Client: What surface of the target does my binder cover? The target is a DNA-binding domain-containing protein from Klebsiella pneumoniae, and the design is a 72-residue minibinder.

Target sequence: MWKEPIFSSEPALCRFHPAGELFIDWLRQSIQQKKTIANEPDGHVYVIAGAVFLKTPSIFHRFMAEQREALRPLKIDNWRDVQRQFEKINLHRRQRGGANVYQCRNRESQKVYHGYLVPAKEIYGAATVPADTPLLEVSSLN

Starting binder: DVRRELLSILLEDAHDQVVYYKIKEFAERHPGQVSDEIIDRILKYMYYLIRRDVSSEEYRAIKRRIIALARA

Predicted structure:
């Protein structure tokens, strides 16, 4: 027996989009199969204090390049469509005030990266999480 | 020119939250060179895109409005 929530009841399942689910499944498989290695110097994925930093837009660009055939029936050709659908899955941490994206600095190049923080268990499950990256300094995790 | 810089920031291949803060920094570096009303309207639209669950159609429409404001 379903009761209407205090606001809207029925759209919750309608908010998920296949591209966002495809992205997170792809990421999990890519890491499990060691096609994506965390903490590489010019990589897209970094381990930080129990979370996984997903560098944007680069992680989505890689996903789209590797999953072009799967995305074609969905008519997804813009990484921002995938990014917005990923946010709707609500796996990532938000900053105080609700901001979705964190900032990190590469200690060697001084380049600033932006990306999502996702609890490591959501990416690695029961698998061993790699050690924290020495490469990045987080600047917006307060 | 200043309008070209603003348009370049708005069209950057980056997350809209990143673009939002770059627009704020742009306004601080160029006070009064683009009207405060235009800047405020752009930032309000950008904030809406960052914080609200919008459809792809609505997103594109709002982005077009933002670009039009930057060109005005």
């Amino acid at each position: 027996m379903w009761k209407e929530p205090i606001f809207s009841s029925e759209p919750a399942l309608c908010r998920f989009h296949p591209a966002g689910e495809l992205f997170i499944d792809w990421l999990r498989q890519s890491i499990q199969q060691k096609k994506t290695i965390a903490n590489e110097p010019d990589g897209h994925v970094y381990v930080i204090a129990g979370a996984v930093f997903l560098k944007t837009p680069s992680i989505f660009h890689r996903f789209m390049a590797e999953q072009r055939e799967a995305l074609r029936p969905l008519k997804i050709d813009n990484w921002r469509d995938v990014q917005r659908q990923f946010e709707k899955i609500n796996l990532h941490r938000r900053q105080r005030g609700g901001a979705n994206v964190y900032q990190c600095r590469n200690r060697e190049s001084q380049k600033v990266y932006h990306g999502y923080l996702v609890p490591a268990k959501e990416i690695y499950g029961a698998a061993t999480v790699p050690a924290d990256t020495p490469l990045l300094e987080v600047s917006s995790l307060n | 020119d200043v309008r070209r810089e603003l348009l370049s920031i708005l069209l950057e291949d980056a997350h809209d939250q990143v673009v939002y803060y770059k627009i704020k920094e742009f306004a601080e570096r160029h006070p009064g060179q683009v009207s405060d009303e235009i800047i405020d309207r752009i930032l309000k639209y950008m904030y809406y895109l960052i914080r609200r669950d919008v459809s792809s159609e609505e997103y594109r429409a709002i982005k077009r409005r933002i670009i039009a404001l930057a060109r005005a």

Consultant: It covers a helical patch carrying the target's W79, R80, D81, R84, E87 and K88, a loop from G97 to V101, and the strand residues H114 and Y116. All structures and binding effects here are computed predictions, not laboratory measurements. Mutations are always in the binder, and each variant is compared with the reference, meaning the best design so far.

Client: The binder's Q17 rests against the target's A99 and V101 and hydrogen-bonds to the backbone of N100 and V101. Is Q17D likely to harm binding?

Consultant: No, it is predicted to help, and this variant becomes the reference. D17 keeps the contact with target A99 and the bond to N100, but lets go of V101. A shorter polar side chain may fit this loop more comfortably, though the contacts alone don't explain the gain.

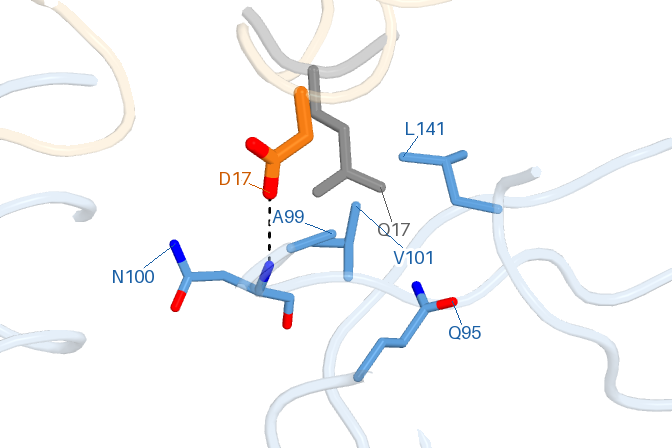
Q17D beside target A99, N100 and V101, with the old side chain gray, the new one orange and target residues blue. In every panel, a dashed line is a polar contact in that particular model; the description keeps to bonds found in a majority of the models.

Client: I'm considering D17L with S56N. D17 holds that loop, while the binder's S56 hydrogen-bonds to target D81 and R84. Does this variant bind better or worse than the reference?

Consultant: Far worse, by prediction, and no reliable binding arrangement emerges. Leucine's side chain cannot hydrogen-bond to the target's N100 backbone, which is a plausible cause, but S56N may contribute.

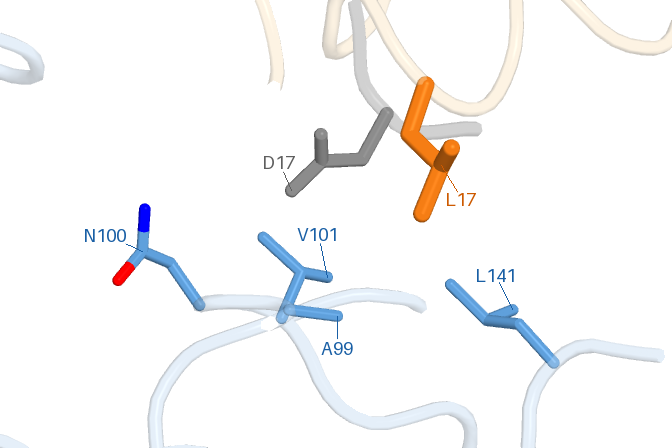
D17L with target A99, N100, V101 and L141.

Client: Suppose D17L is paired with S55N, where the binder's serine only grazes target R84. How well does it bind then?

Consultant: It is expected to bind much less well than the reference, again with an uncertain placement. The shared D17L becomes the main suspect, although neither variant isolates it.

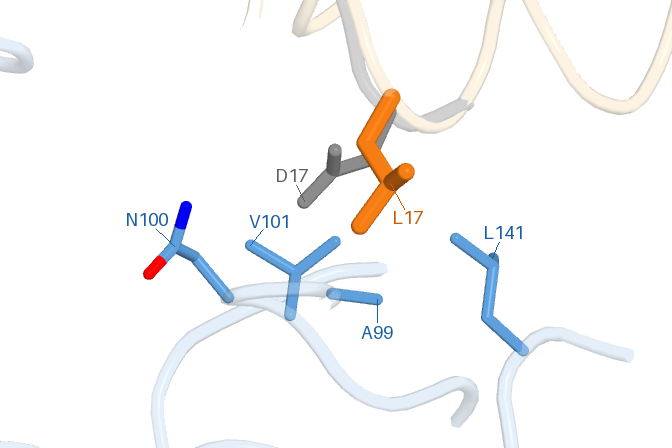
D17L near target A99, N100 and V101, with the variant overlaid on the reference pose.

Client: How would you describe the impact of S56M alone, replacing the serine that bonds to target D81 and R84?

Consultant: Positive in the predictions, so S56M joins Q17D in the reference. M56 lies against target N78 and D81, and the binder's R60 gains a salt bridge to target D77. A long, flexible side chain can pack even against polar residues, and here that may be worth more than serine's hydrogen bonds.

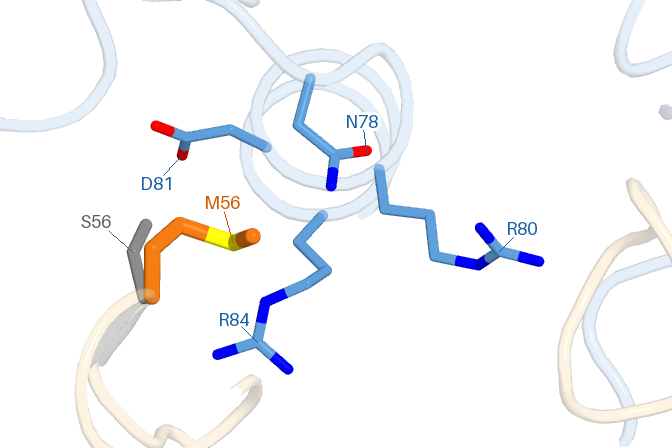
S56M among target N78, R80, D81 and R84.

Client: The binder's A14 bonds to target R80 through its backbone, and D16 forms a salt bridge with the same arginine. Can I order A14I with D16M without worrying about losing binding?

Consultant: No, predicted binding drops. I14 keeps the backbone bond, but M16 hardly reaches R80. The binder's D13 gains packing against target W79, while M56 loses target N78 and binder Y59 loses a hydrogen bond to R80. The missing salt bridge is a likely factor, though the two mutations are entangled.

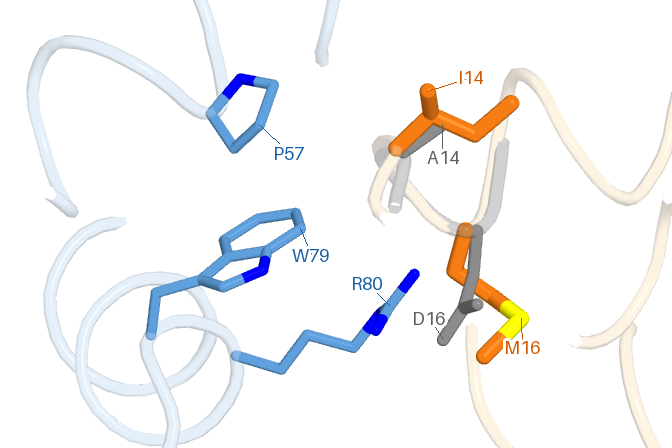
A14I and D16M with target P57, W79 and R80.

Client: Does D16M by itself, replacing that partner of target R80, reduce binding?

Consultant: Yes, it reduces predicted binding. M16 only brushes R80, and the binder's R51 stops packing against target G98. With the mutation isolated, the natural inference is that the arginine favors a negative charge here, which methionine cannot supply.

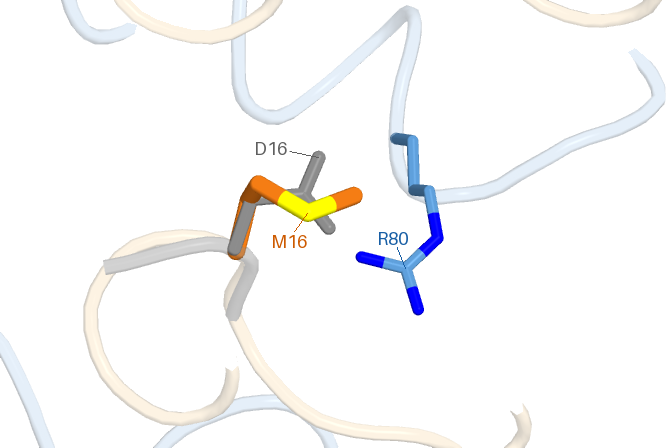
D16M beside target R80.

Client: A27, in the binder's second helix, has no consistent contact with the target. Is A27L likely to be harmful?

Consultant: Yes, the prediction is for weaker binding. L27 makes no lasting contact either, so the interface offers no explanation. The bulkier side chain might disturb the binder's own packing.

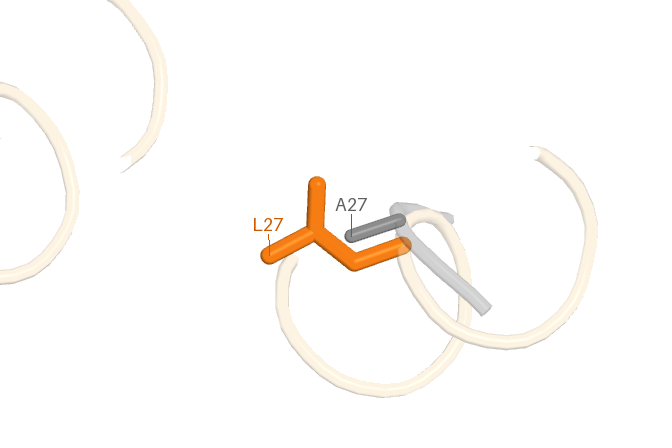
A27L, with the reference binder overlaid on the new pose and no target residue close enough to draw.

Client: I'm weighing D16M with I39L. D16 pairs with target R80, while I39, in the binder's third helix, makes no regular target contact. Better or worse than the reference?

Consultant: Much worse, as modelled. M16 again makes only glancing contact with R80, and L39 still doesn't engage the target. The drop exceeds that of D16M alone, so I39L may add a cost within the binder that the contacts don't reveal.

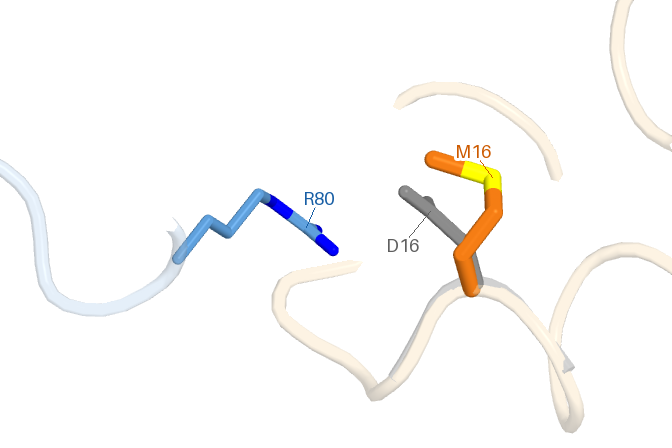
The D16M site of this variant with target R80.

Client: The binder's D17 sits against target A99 and bonds to N100, and its loop residue D53 packs and forms a salt bridge with target K88. After D17I and D53F, how well does it bind?

Consultant: Far less well than before, the prediction suggests, and the complex is too uncertain for its contacts to be read. Both mutations replace a carboxylate with a hydrophobic group that cannot make the same polar interaction, so either or both could be responsible.

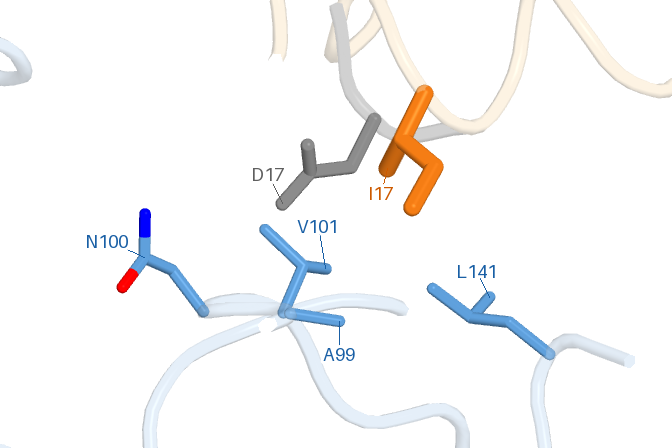
D17I with target A99, N100, V101 and L141.

Client: What is the impact of E12D with R52Q? Both are in binder loops, where E12's backbone bonds to target R80 and R52 lightly touches target R84.

Consultant: Negative, according to the prediction. D12 keeps the backbone bond and Q52 still skims R84, so the contacts don't account for the loss or point to either mutation.

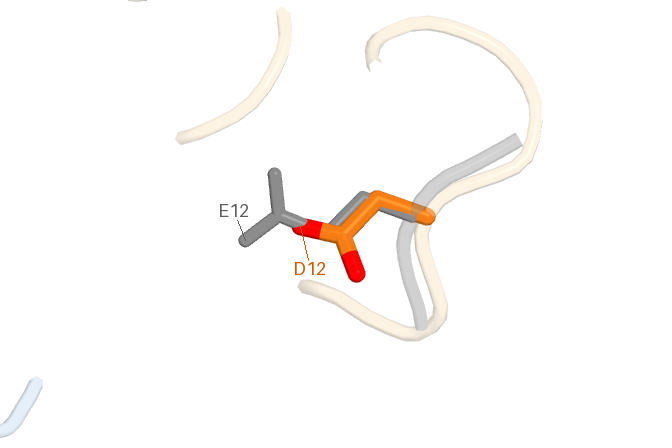
E12D, with no target residue near enough to draw.

Client: Can I order A14M with Y21Q without losing binding? A14 has its backbone bond to target R80, and Y21, in the second helix, leans on target N142.

Consultant: No, binding is expected to fall. M14 preserves the backbone bond, while Q21 makes only faint contact with target L141 and N142. Losing the broad aromatic ring may cost useful packing, but an effect of A14M can't be excluded.

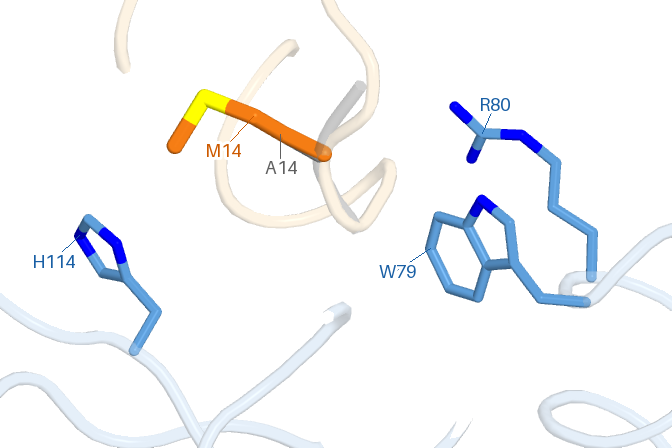
A14M with target W79, R80 and H114.

Client: R51, in the binder's third helix, hydrogen-bonds to the backbone of target G97 and lies against G98. Does R51G reduce binding?

Consultant: Yes, computed binding declines. G51 has no stable target contact. Glycines leave the target's backbone accessible, and arginine probably has the reach and hydrogen-bond donors to use it. Putting glycine in the binder may also loosen its helix.

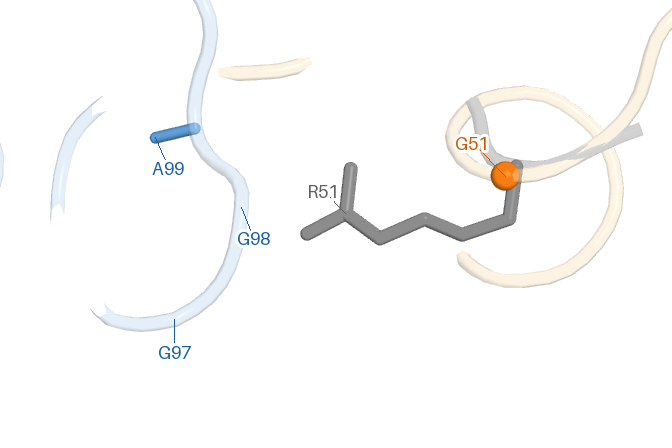
R51G beside target G97, G98 and A99.

Client: The binder's M56 nestles against target N78 and D81. Is M56D likely to hurt?

Consultant: Yes, it is predicted to be harmful. D56 gains a salt bridge to target R84, but sits near the like charge of target D81, and the bridge from binder R60 to target D77 disappears. On this patch of mixed charge, repulsion and lost packing seem to outweigh the new ion pair.

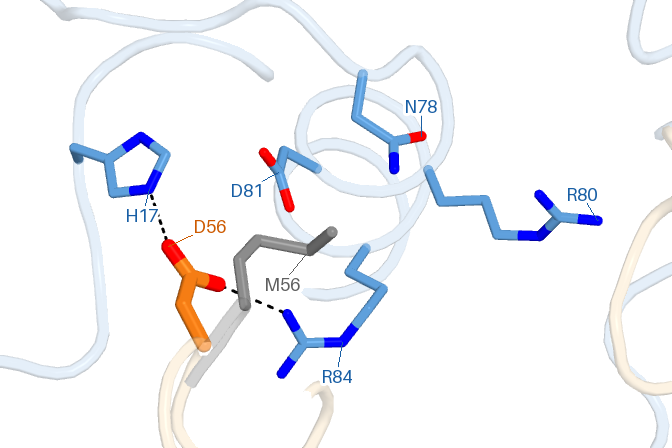
M56D among target N78, R80, D81 and R84.

Client: I'm deciding whether to order D16Y, putting a ring in place of the aspartate that pairs with target R80. Does it bind better or worse?

Consultant: Far worse, with a large predicted drop. Y16 does lie against R80, but the salt bridge is gone, as are M56's contact with target N78 and binder Y59's hydrogen bond to R80. Packing against this arginine appears to be a poor substitute for pairing with its charge.

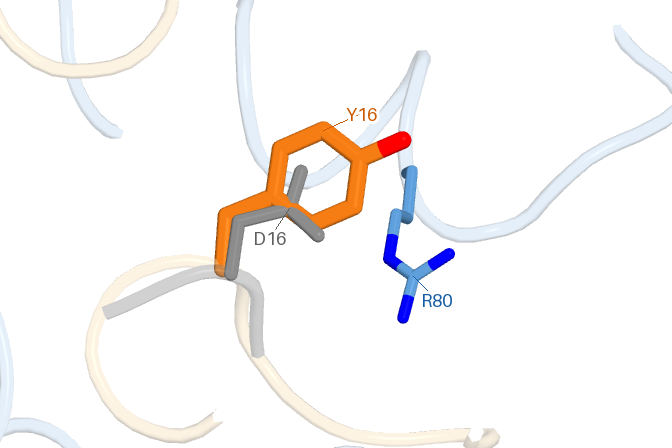
D16Y beside target R80.

Client: A14 bonds through its backbone to target R80, and R60, in the fourth helix, forms the salt bridge to target D77. After A14V and R60L, how well does the binder bind?

Consultant: Better than before, by prediction, and both mutations enter the reference. V14 keeps the backbone bond, while L60 gives up the bridge and just grazes target N78. The binder's D13 gains a salt bridge to R80, and D53 loses its packing against target K88. Closer engagement of R80 may explain the gain, but neither mutation can be credited alone.

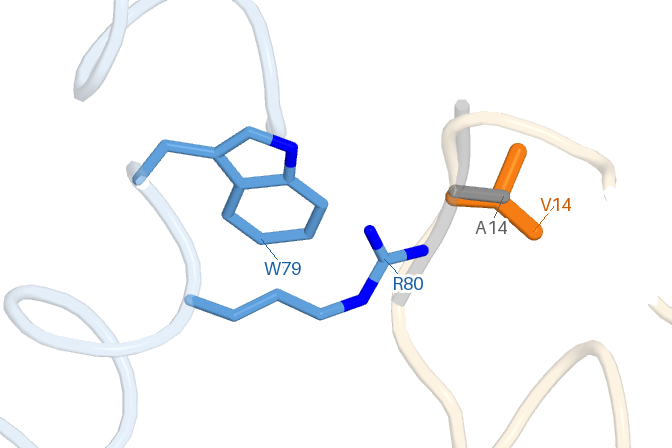
A14V with target W79 and R80.

Client: How would you describe the impact of D13L with R51G? D13 now hydrogen-bonds to target H61 and W79 and pairs with R80, while R51 holds target G97 and G98.

Consultant: Strongly negative in the prediction, with no dependable placement of the binder. R51G is already unfavorable alone in the earlier reference, and leucine can reproduce none of D13's polar side-chain interactions. Weakening two separate anchors is probably too much.

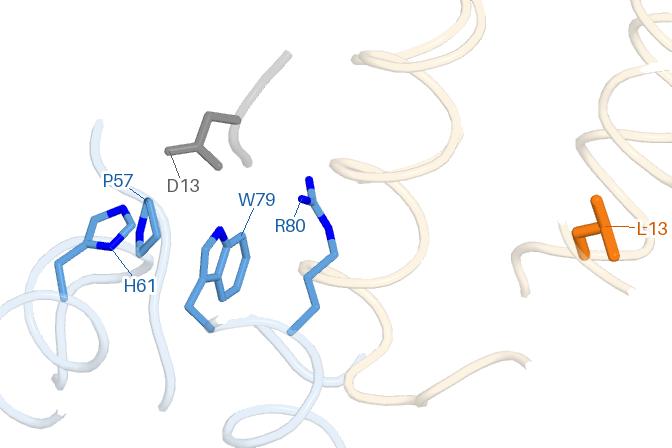
D13L near target P57, H61, W79 and R80, with the variant overlaid on the reference pose.

Client: In the present reference, both D13 and D16 pair with target R80. Can I now order D16M without worrying about binding?

Consultant: No, expect a large computed drop. M16 scarcely meets R80, and R51 loses its packing against target G98, although D53 regains packing against target K88. The bridge from D13 apparently doesn't make D16 dispensable.

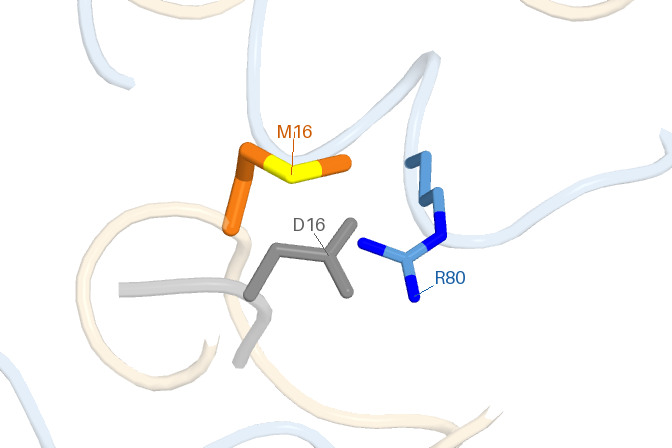
D16M in the updated reference, with target R80.

Client: What about D16M with L60R, replacing the same partner of target R80 and restoring arginine where leucine brushes target N78? Does that reduce binding?

Consultant: Yes, predicted binding falls sharply. R60 recovers its bridge to target D77, binder H15 gains a hydrogen bond to target Y116, and D53 packs against target K88. However, M16 only skims target R80, Q83 and R84, M56 loses target N78, and binder Y59 loses its bond to R80. The gains elsewhere seem unable to repay the losses around R80.

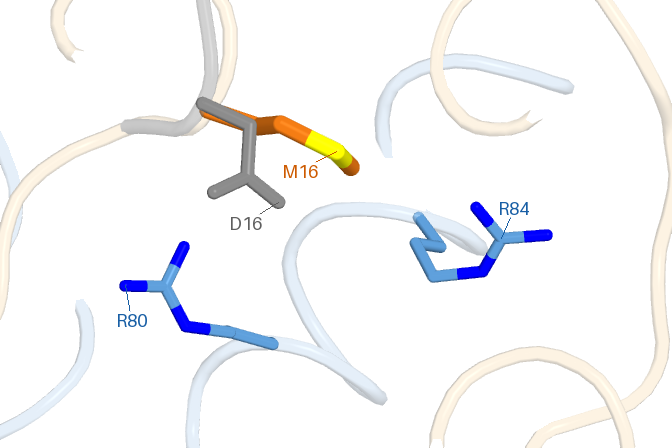
D16M with target R80 and R84.

Client: The binder's R52 has only a glancing contact with target R84. Is R52S likely to be harmful?

Consultant: No, it is predicted to be about neutral, and the reference stays unchanged. S52 touches R84 just as lightly, and the binder's D17 picks up packing and a hydrogen bond to the backbone at target V101. Position 52 therefore doesn't seem to require arginine.

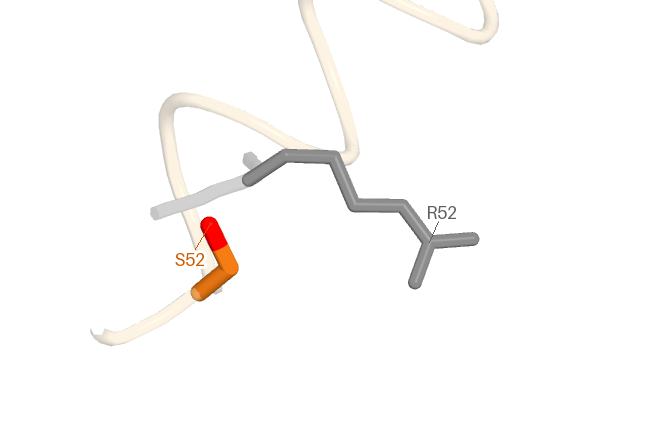
R52S, with no target residue close enough to draw.

Client: Which design comes out best overall?

Consultant: The one carrying A14V, Q17D, S56M and R60L. It is predicted to bind far better than the starting design, and its interface is modelled with confidence.

Final binder: DVRRELLSILLEDVHDDVVYYKIKEFAERHPGQVSDEIIDRILKYMYYLIRRDVSMEEYLAIKRRIIALARA

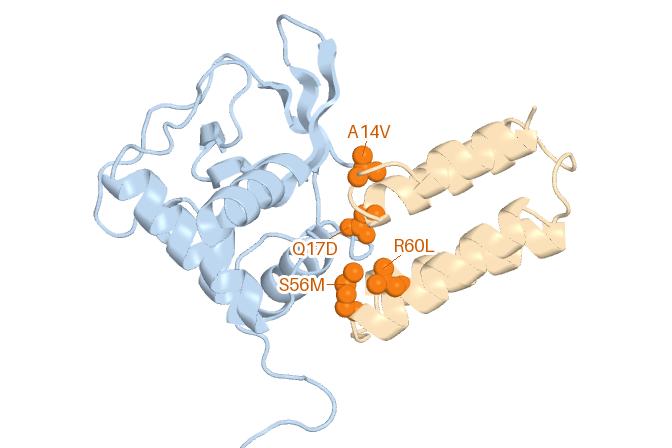
The whole final complex, with the target pale blue, the binder pale orange and side chains that differ from the start as orange spheres.

Client: So what does this target want from a binder?

Consultant: Above all, the predictions favor surrounding the target's R80. The binder's D13 and D16 supply negative charges, the backbones of E12 and V14 add hydrogen bonds, and Y59 both bonds to it and packs against it. The evidence is strongest for aspartate at 16, where methionine and tyrosine both lower predicted binding.

Along the target's loop from G97 to V101, they favor side chains that can bond to backbone: a short aspartate at binder position 17 and a long arginine at 51. At binder position 56, uncharged methionine against target N78 and D81 does better than serine or aspartate. Valine at 14 and leucine at 60 are supported only as a pair. The modelled interface also includes binder H15 against target Q83, E87 and V101, binder V18 against H114, binder Y21 against L141 and N142, and binder D53 paired with K88, though no variant isolates their contributions.

The predictions argue against removing the acids around target R80, cutting binder position 51 down to glycine, or placing a negative charge beside target D81. Hydrophobic residues at binder position 17 also look risky, although they appear only alongside other mutations. Even positions without target contacts, such as the binder's A27, call for care before adding bulk.